The binder covered a surface of the target, a bacterial clan AA aspartic protease, built mostly from β-strands, where hydrophobic side chains lay among acidic and basic ones. The binder was a nanobody, numbered here sequentially along its chain. All structures and binding outcomes below were computed, and none was measured.

Target: MFLKGHITEDLEPILNDLFILGKSGSKLPLHAILDTGFNGELALPMKLKSSSQLSPLGVKSFELANGQIVQQEIFLATLLIDKKRFPVEATLTHSTTALIGMELIRNRVSIFNLKTNKISVR

Starting binder: QVQLQESGGGLVQPGGSLRLSCAASGSTSSIDYMGWYRQVPGKERELVATIRSNGSRYFADSARGRFTISRGNAKNTVYLQMNNLKPEDTAVYYCWSLPAIVEEGPTWGQGTQVTVSS

Backbone model:
Amino acid sequence: MFLKGHITEDLEPILNDLFILGKSGSKLPLHAILDTGFNGELALPMKLKSSSQLSPLGVKSFELANGQIVQQEIFLATLLIDKKRFPVEATLTHSTTALIGMELIRNRVSIFNLKTNKISVR
Amino acid sequence: QVQLQESGGGLVQPGGSLRLSCAASGSTSSIDYMGWYRQVPGKERELVATIRSNGSRYFADSARGRFTISRGNAKNTVYLQMNNLKPEDTAVYYCWSLPAIVEEGPTWGQGTQVTVSS
């Protein structure tokens, strides 16, 4: 079992027990949605930037829905999942909710069970 | 375990070029990230360039357009081609690597000195 989560009354697929490595070596809890519309690994809330252990990787260009091209900083971050450390690429988001994207779960089976309101990634 | 060995550093005039190499040995199939940091004495290490197992390449702003990063045929060697070198590129360059699941943090090479001066 790689990731577990639950589906809220508002149909949000929230992941349980997900943390990011902090600057002091602490583990910082993430309020994160598993988002099949996000192709990256992690979108990290801006408010967590200063407390998280991040290393710059570079800049990436993104095309917005309106065709605009924007530049975003890409960081190396460390996700903590079931006591294991996973280096991941992180972008920053202005939302208070983190996103976990398709690149993190590729080559895995994901189950969204709306009868039991449970999510699993194996 | 993974061991990293840098080579290719040296003295070069401004505007010149150098090619750094980093050879990985040991359990190299687990490596996901490889790349280069540099360090000027008294300052923290700064990222220069990274290549991932999925082929993605990343550069610090100071390196973009002047440096390229590539892998050798066996994928155990990473190269940093540095062109149009400037005095501010003078530093010790460290190869580094990370596996997809990390227990102890990155593996670092011993460093290779690059000096750009007239």

Initially, the binder's L47, T50 and Y58 packed against target L57, while its R52 formed salt bridges with target E41 and E89. Binder Y33, W96 and L98 covered target L76 and P87, and the CDR3 residues I101 and V102 lay along the target's K84–P87 strand. This design was the first running best.

The L98I/I101E mutant was expected to bind far less avidly than the running best. In CDR3, L98 had rested on target P87 and I101 on target K84 and F86, but the mutant could not be placed reliably. Glutamate might complement a lysine, yet it would be a poor cover for the phenylalanine ring.

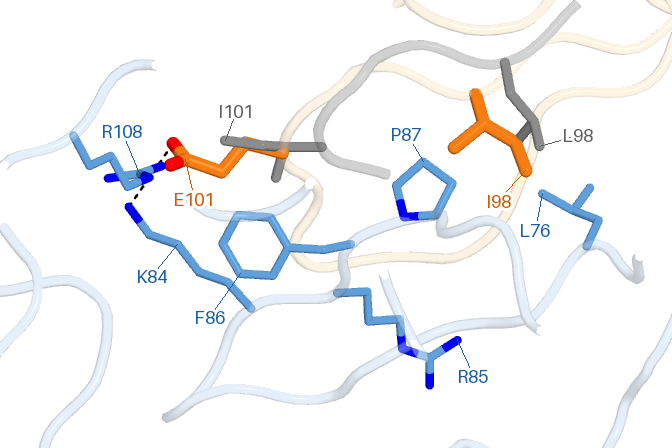
Edits I101E and L98I near target K84, F86 and P87, with old side chains gray, new ones orange and target residues blue. Each close-up shows one of several predicted models, with close polar atoms joined by dashes; the text follows the consensus of the predictions, so the two can differ.

Benchmarked against the running best, the CDR2 variant R52N/F59Y ranked far lower for predicted binding. No dependable pose emerged. Asparagine is short and neutral, so it could not reproduce the salt bridges to target E41 and E89, whereas F59 had only grazed target L57–V59.

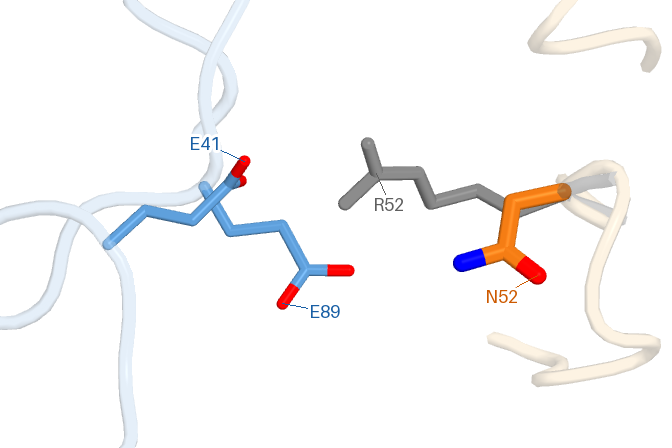
R52N overlaid on the earlier pose, beside target E41 and E89.

R52K with F59L produced looser predicted binding. Lysine kept the salt bridges to target E41 and E89, and L59 remained peripheral. Positive charge may have preserved the pose, with lysine a poorer partner than arginine's broad guanidinium group, although F59L could also explain the decline.

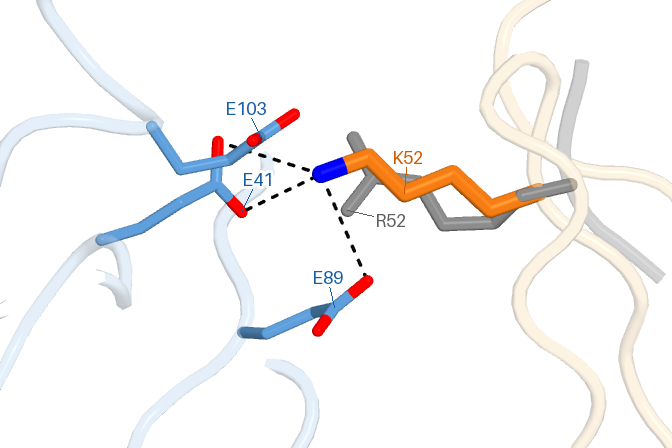
R52K with target E41, E89 and E103.

The R52Y/Y58H variant was predicted to leave the binder far less able to bind. Its position on the target became uncertain. Tyrosine removed the charge facing target E41 and E89, while histidine shrank a ring that had packed on target L57, I74 and E89 and hydrogen-bonded to that glutamate.

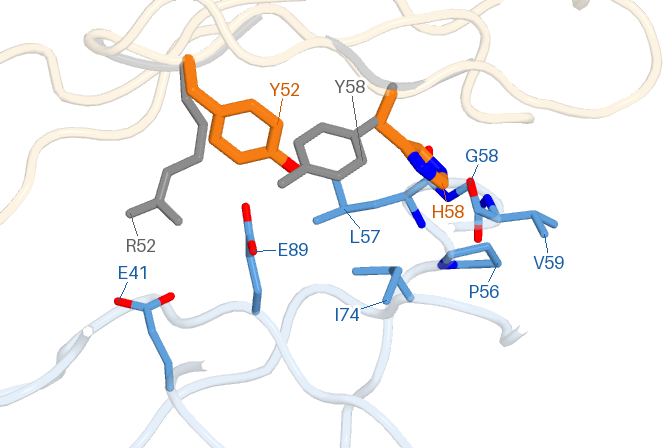
R52Y and Y58H overlaid on the earlier pose, near target E41, L57, I74 and E89.

The L98V/A100L mutant was expected to bind much less avidly. It had no convincing pose. Valine shortened the side chain that reached target P87, and leucine added hydrophobic bulk where A100 had merely brushed target R85–P87. Either could have unsettled CDR3.

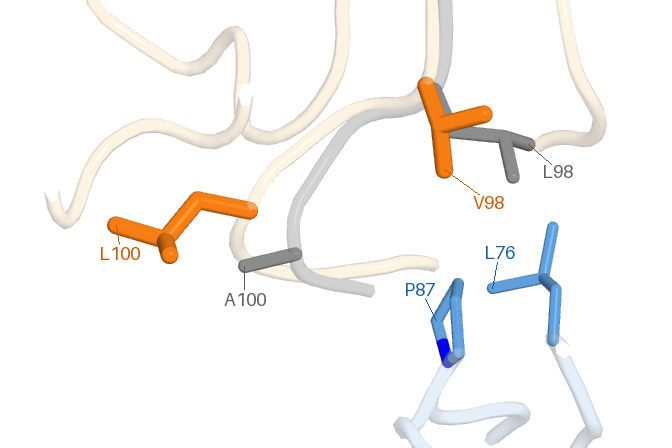
L98V and A100L overlaid on the earlier pose, near target L76 and P87.

Against the running best, R52L/F59G ranked far lower in the predictions. The model found no reliable arrangement. Leucine offered the target's E41 and E89 no compensating charge, and glycine may have made the binder's own strand too flexible.

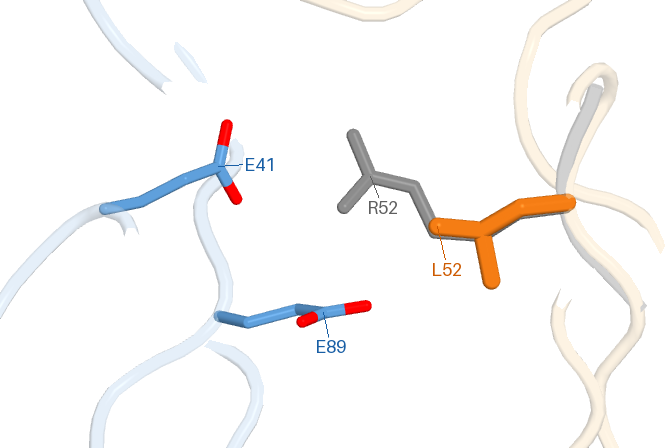
R52L overlaid on the earlier pose, facing target E41 and E89.

Y58L with I101D produced much looser computed binding. The pose was again unresolved. Leucine could not donate tyrosine's hydrogen bond to target E89, and aspartate, like glutamate before it, put a negative charge where isoleucine had packed on target K84 and F86.

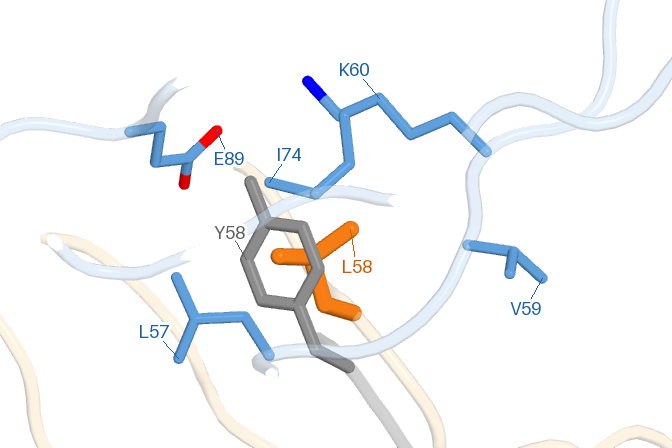
Y58L near target L57, I74 and E89.

The Y33K/V102M variant was thought to weaken predicted binding. The binder adopted a different pose. In CDR1, Y33 had packed on target L76 and P87, whereas K33 paired with target E41 and E89. M102 packed on target L76, T78 and P87 but lacked valine's backbone hydrogen bond to target R85. The new contacts apparently did not repay the old.

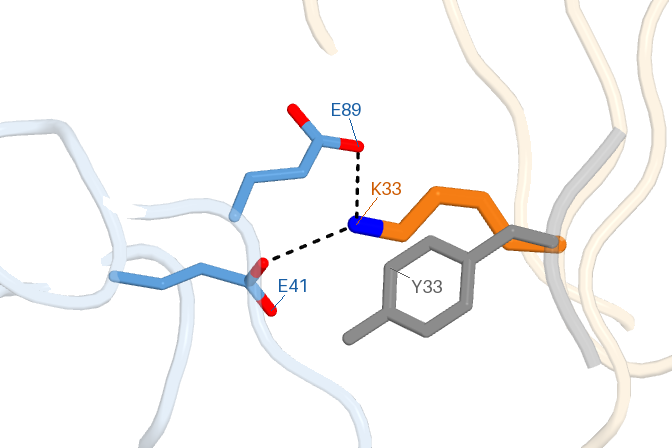
Y33K with target E41 and E89, the old binder overlaid on the new pose.

The L98V/V102L mutant was expected to bind far less avidly. It could not be docked with confidence. Both original side chains had touched target P87, so shortening one and lengthening the other may have spoiled the fit despite keeping both hydrophobic.

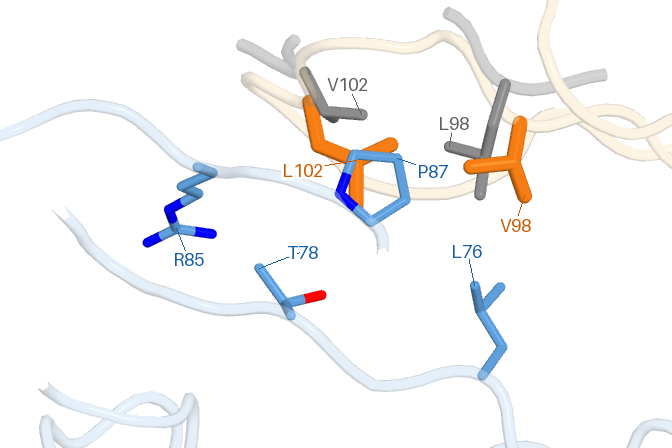
V102L and L98V near target L76, R85 and P87.

Benchmarked against the running best, R52G/Y58W ranked far lower for predicted binding. No trustworthy complex formed. Glycine eliminated the side chain that paired with target E41 and E89, and tryptophan's larger ring may have fitted poorly against target L57 and I74.

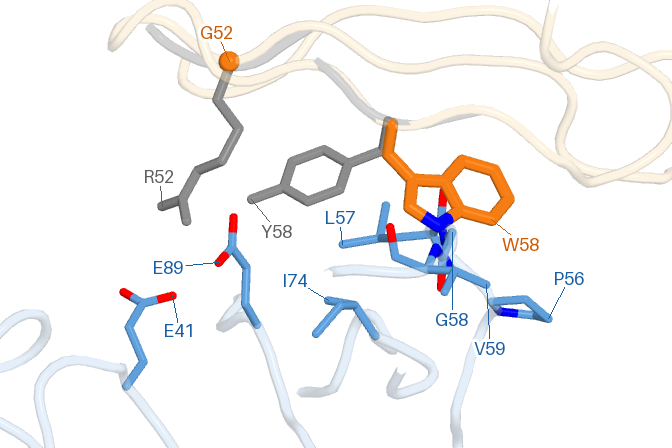
Y58W and R52G overlaid on the earlier pose, near target E41, L57, I74 and E89.

N54V with A100K produced tighter predicted binding, and this mutant became the running best. Before and after, binder position 54 only skimmed target E103, and position 100 only skimmed target R85–P87. The contacts did not explain the gain.

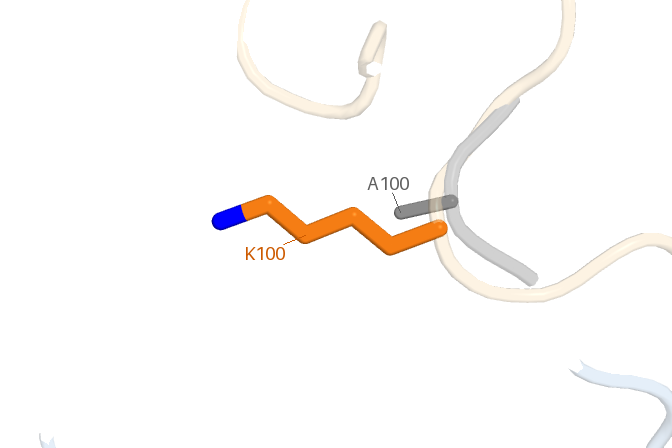
A100K, with no target residue close enough to be drawn.

The K100A/V102A variant was predicted to leave the binder less able to bind, and was not kept. A102 retained the backbone hydrogen bond to target R85 and the packing on P87, while position 100 stayed marginal. Losing the lysine may have mattered, but its effect could not be separated from that of trimming the valine.

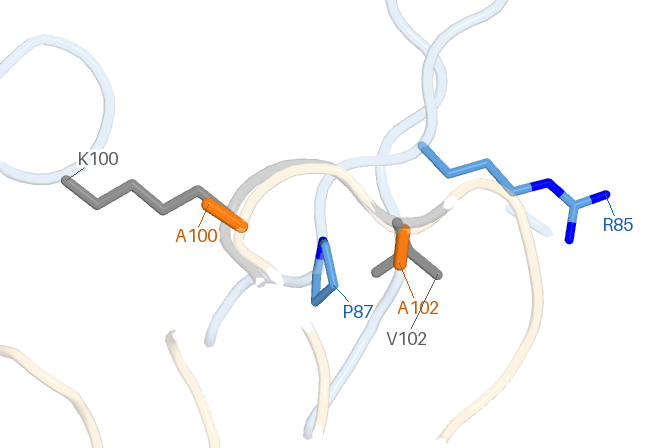
V102A and K100A near target R85 and P87.

The Y33F/Y58F mutant was expected to bind more avidly and became the running best. Each edit removed a hydroxyl. F33 kept target L76 and P87 and added V88. F58 lost the hydrogen bond to target E89 but still packed on L57, I74 and E89, and now on K60. Binder V102 also gained packing on target R85. Closer nonpolar contact plausibly outweighed the lost bond.

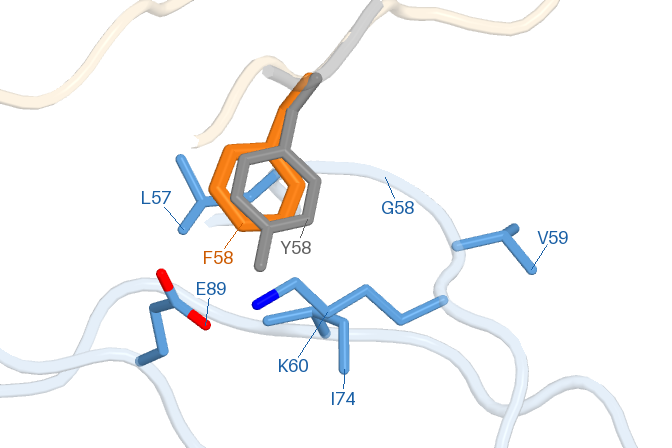
Y58F among target L57, K60, I74 and E89.

Against that design, F58N/V102A ranked higher for predicted binding and was carried forward. N58 gave up packing on target K60, I74 and E89, but kept L57 and restored a hydrogen bond to E89. A102 shed its packing on target R85 while keeping the backbone bond and the P87 contact. Elsewhere, binder S56 and the R57 backbone gained hydrogen bonds to target K60, F33 reached target E89, and T50 eased away from target L57. The smaller residues may have let CDR2 settle into a better polar fit.

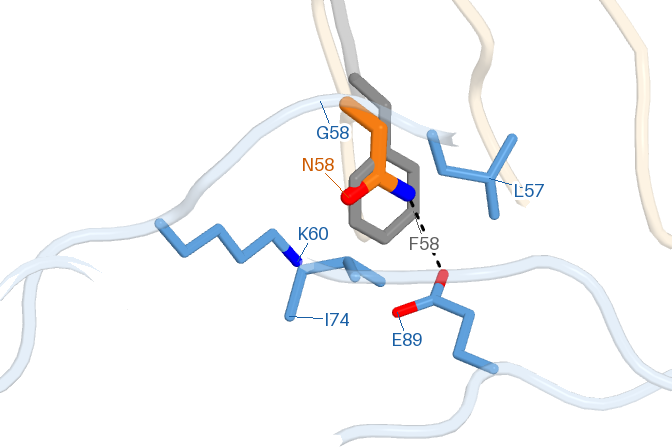
F58N near target L57, K60 and E89.

R52S with L98Y produced far looser predicted binding. No credible pose remained. Serine could neither pack on target E89 nor balance its charge and that of E41, and tyrosine may have crowded the place where L98 met target L76 and P87.

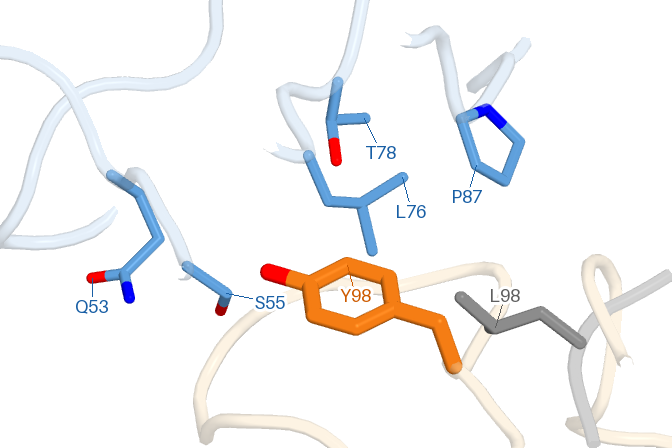
L98Y near target L76, T78 and P87.

The CDR2 variant T50K/S56N was predicted to leave the binder much less able to bind. The pose changed. T50 had scarcely met target L57, whereas K50 formed a salt bridge with target E89, and N56 lost serine's hydrogen bond to target K60 without finding a steady partner. As with K33, a new lysine pairing accompanied a less favorable arrangement.

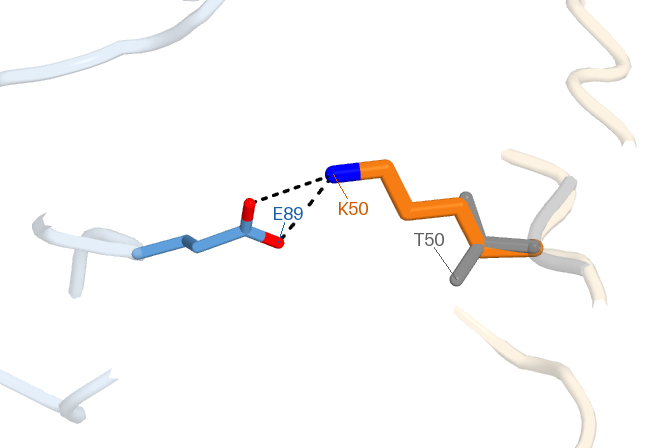
T50K with target E89, the old binder overlaid on the new pose.

The R52I/A102Q mutant was expected to bind far less avidly. Its placement was unreliable. Isoleucine removed the charge paired with target E41 and E89, and glutamine brought a long polar side chain to the spot where alanine had sat against target P87.

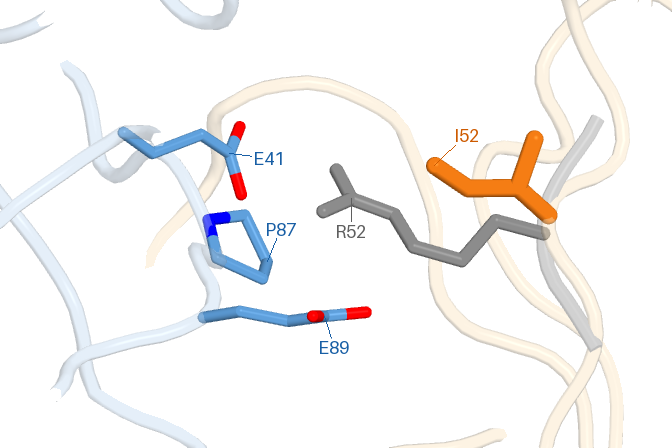
R52I overlaid on the earlier pose, near target E41, P87 and E89.

Benchmarked against the running best, S56R/L98W ranked far lower for predicted binding. R56 exchanged the hydrogen bond to target K60 for salt bridges with target E89 and E103. W98 left target L76, spread over T78 and R85–P87, and hydrogen-bonded to the R85 backbone. Binder L47 gained target L76, but R52 stopped packing on E89, and binder R57 and R64 lost their hydrogen bonds to target K60 and V59. The larger side chains seemed to gain contacts at their neighbors' expense.

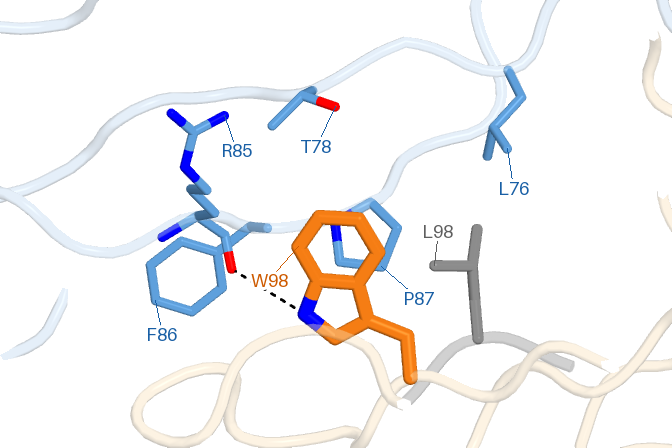
L98W near target L76, T78, R85, F86 and P87.

F33Y with F59L produced much looser computed binding. The complex could no longer be modelled confidently. F33 had packed on target L76 and P87–E89, where a hydroxyl may no longer have fitted, although tyrosine had been accommodated in earlier designs. F59 barely met the target, but losing its ring could have disturbed the binder itself.

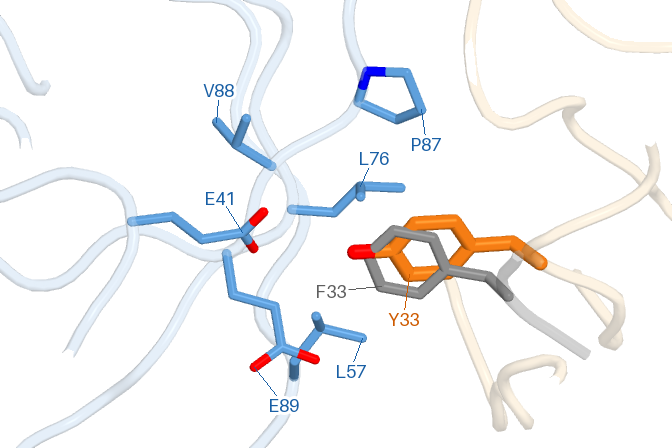
F33Y near target L76, P87, V88 and E89.

The best design overall was therefore the F58N/V102A mutant, which differed from the start by Y33F, N54V, Y58N, A100K and V102A. It had a confidently modelled interface and was predicted to bind far better than the starting nanobody.

Final binder: QVQLQESGGGLVQPGGSLRLSCAASGSTSSIDFMGWYRQVPGKERELVATIRSVGSRNFADSARGRFTISRGNAKNTVYLQMNNLKPEDTAVYYCWSLPKIAEEGPTWGQGTQVTVSS

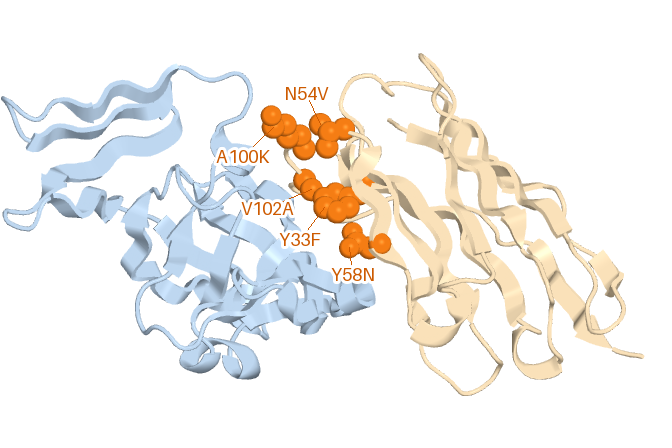
The final complex, with the target pale blue, the binder pale orange and side chains that differ from the start as orange spheres.

For this target, the predictions favored arginine at binder position 52, facing target E41 and E89. They also favored hydrophobic cover for target L76 and P87 from binder F33, W96 and L98, for K84 and F86 from binder I101, and for L57 from binder L47. Small polar residues suited the CDR2 edge, where S56 bonded to target K60 and N58 to target E89, supported by binder R57 and R64. Position 102 suited alanine or valine, with its backbone bonded to target R85. V54 and K100 were favored as a pair, for no evident reason.

The predictions disfavored mutants with a neutral residue at 52, an acid at 101, a replacement for L98, a larger side chain at 102, or new positive charges at 33, 50 or 56. Because every edit came with a partner, these preferences remained inferences about individual positions.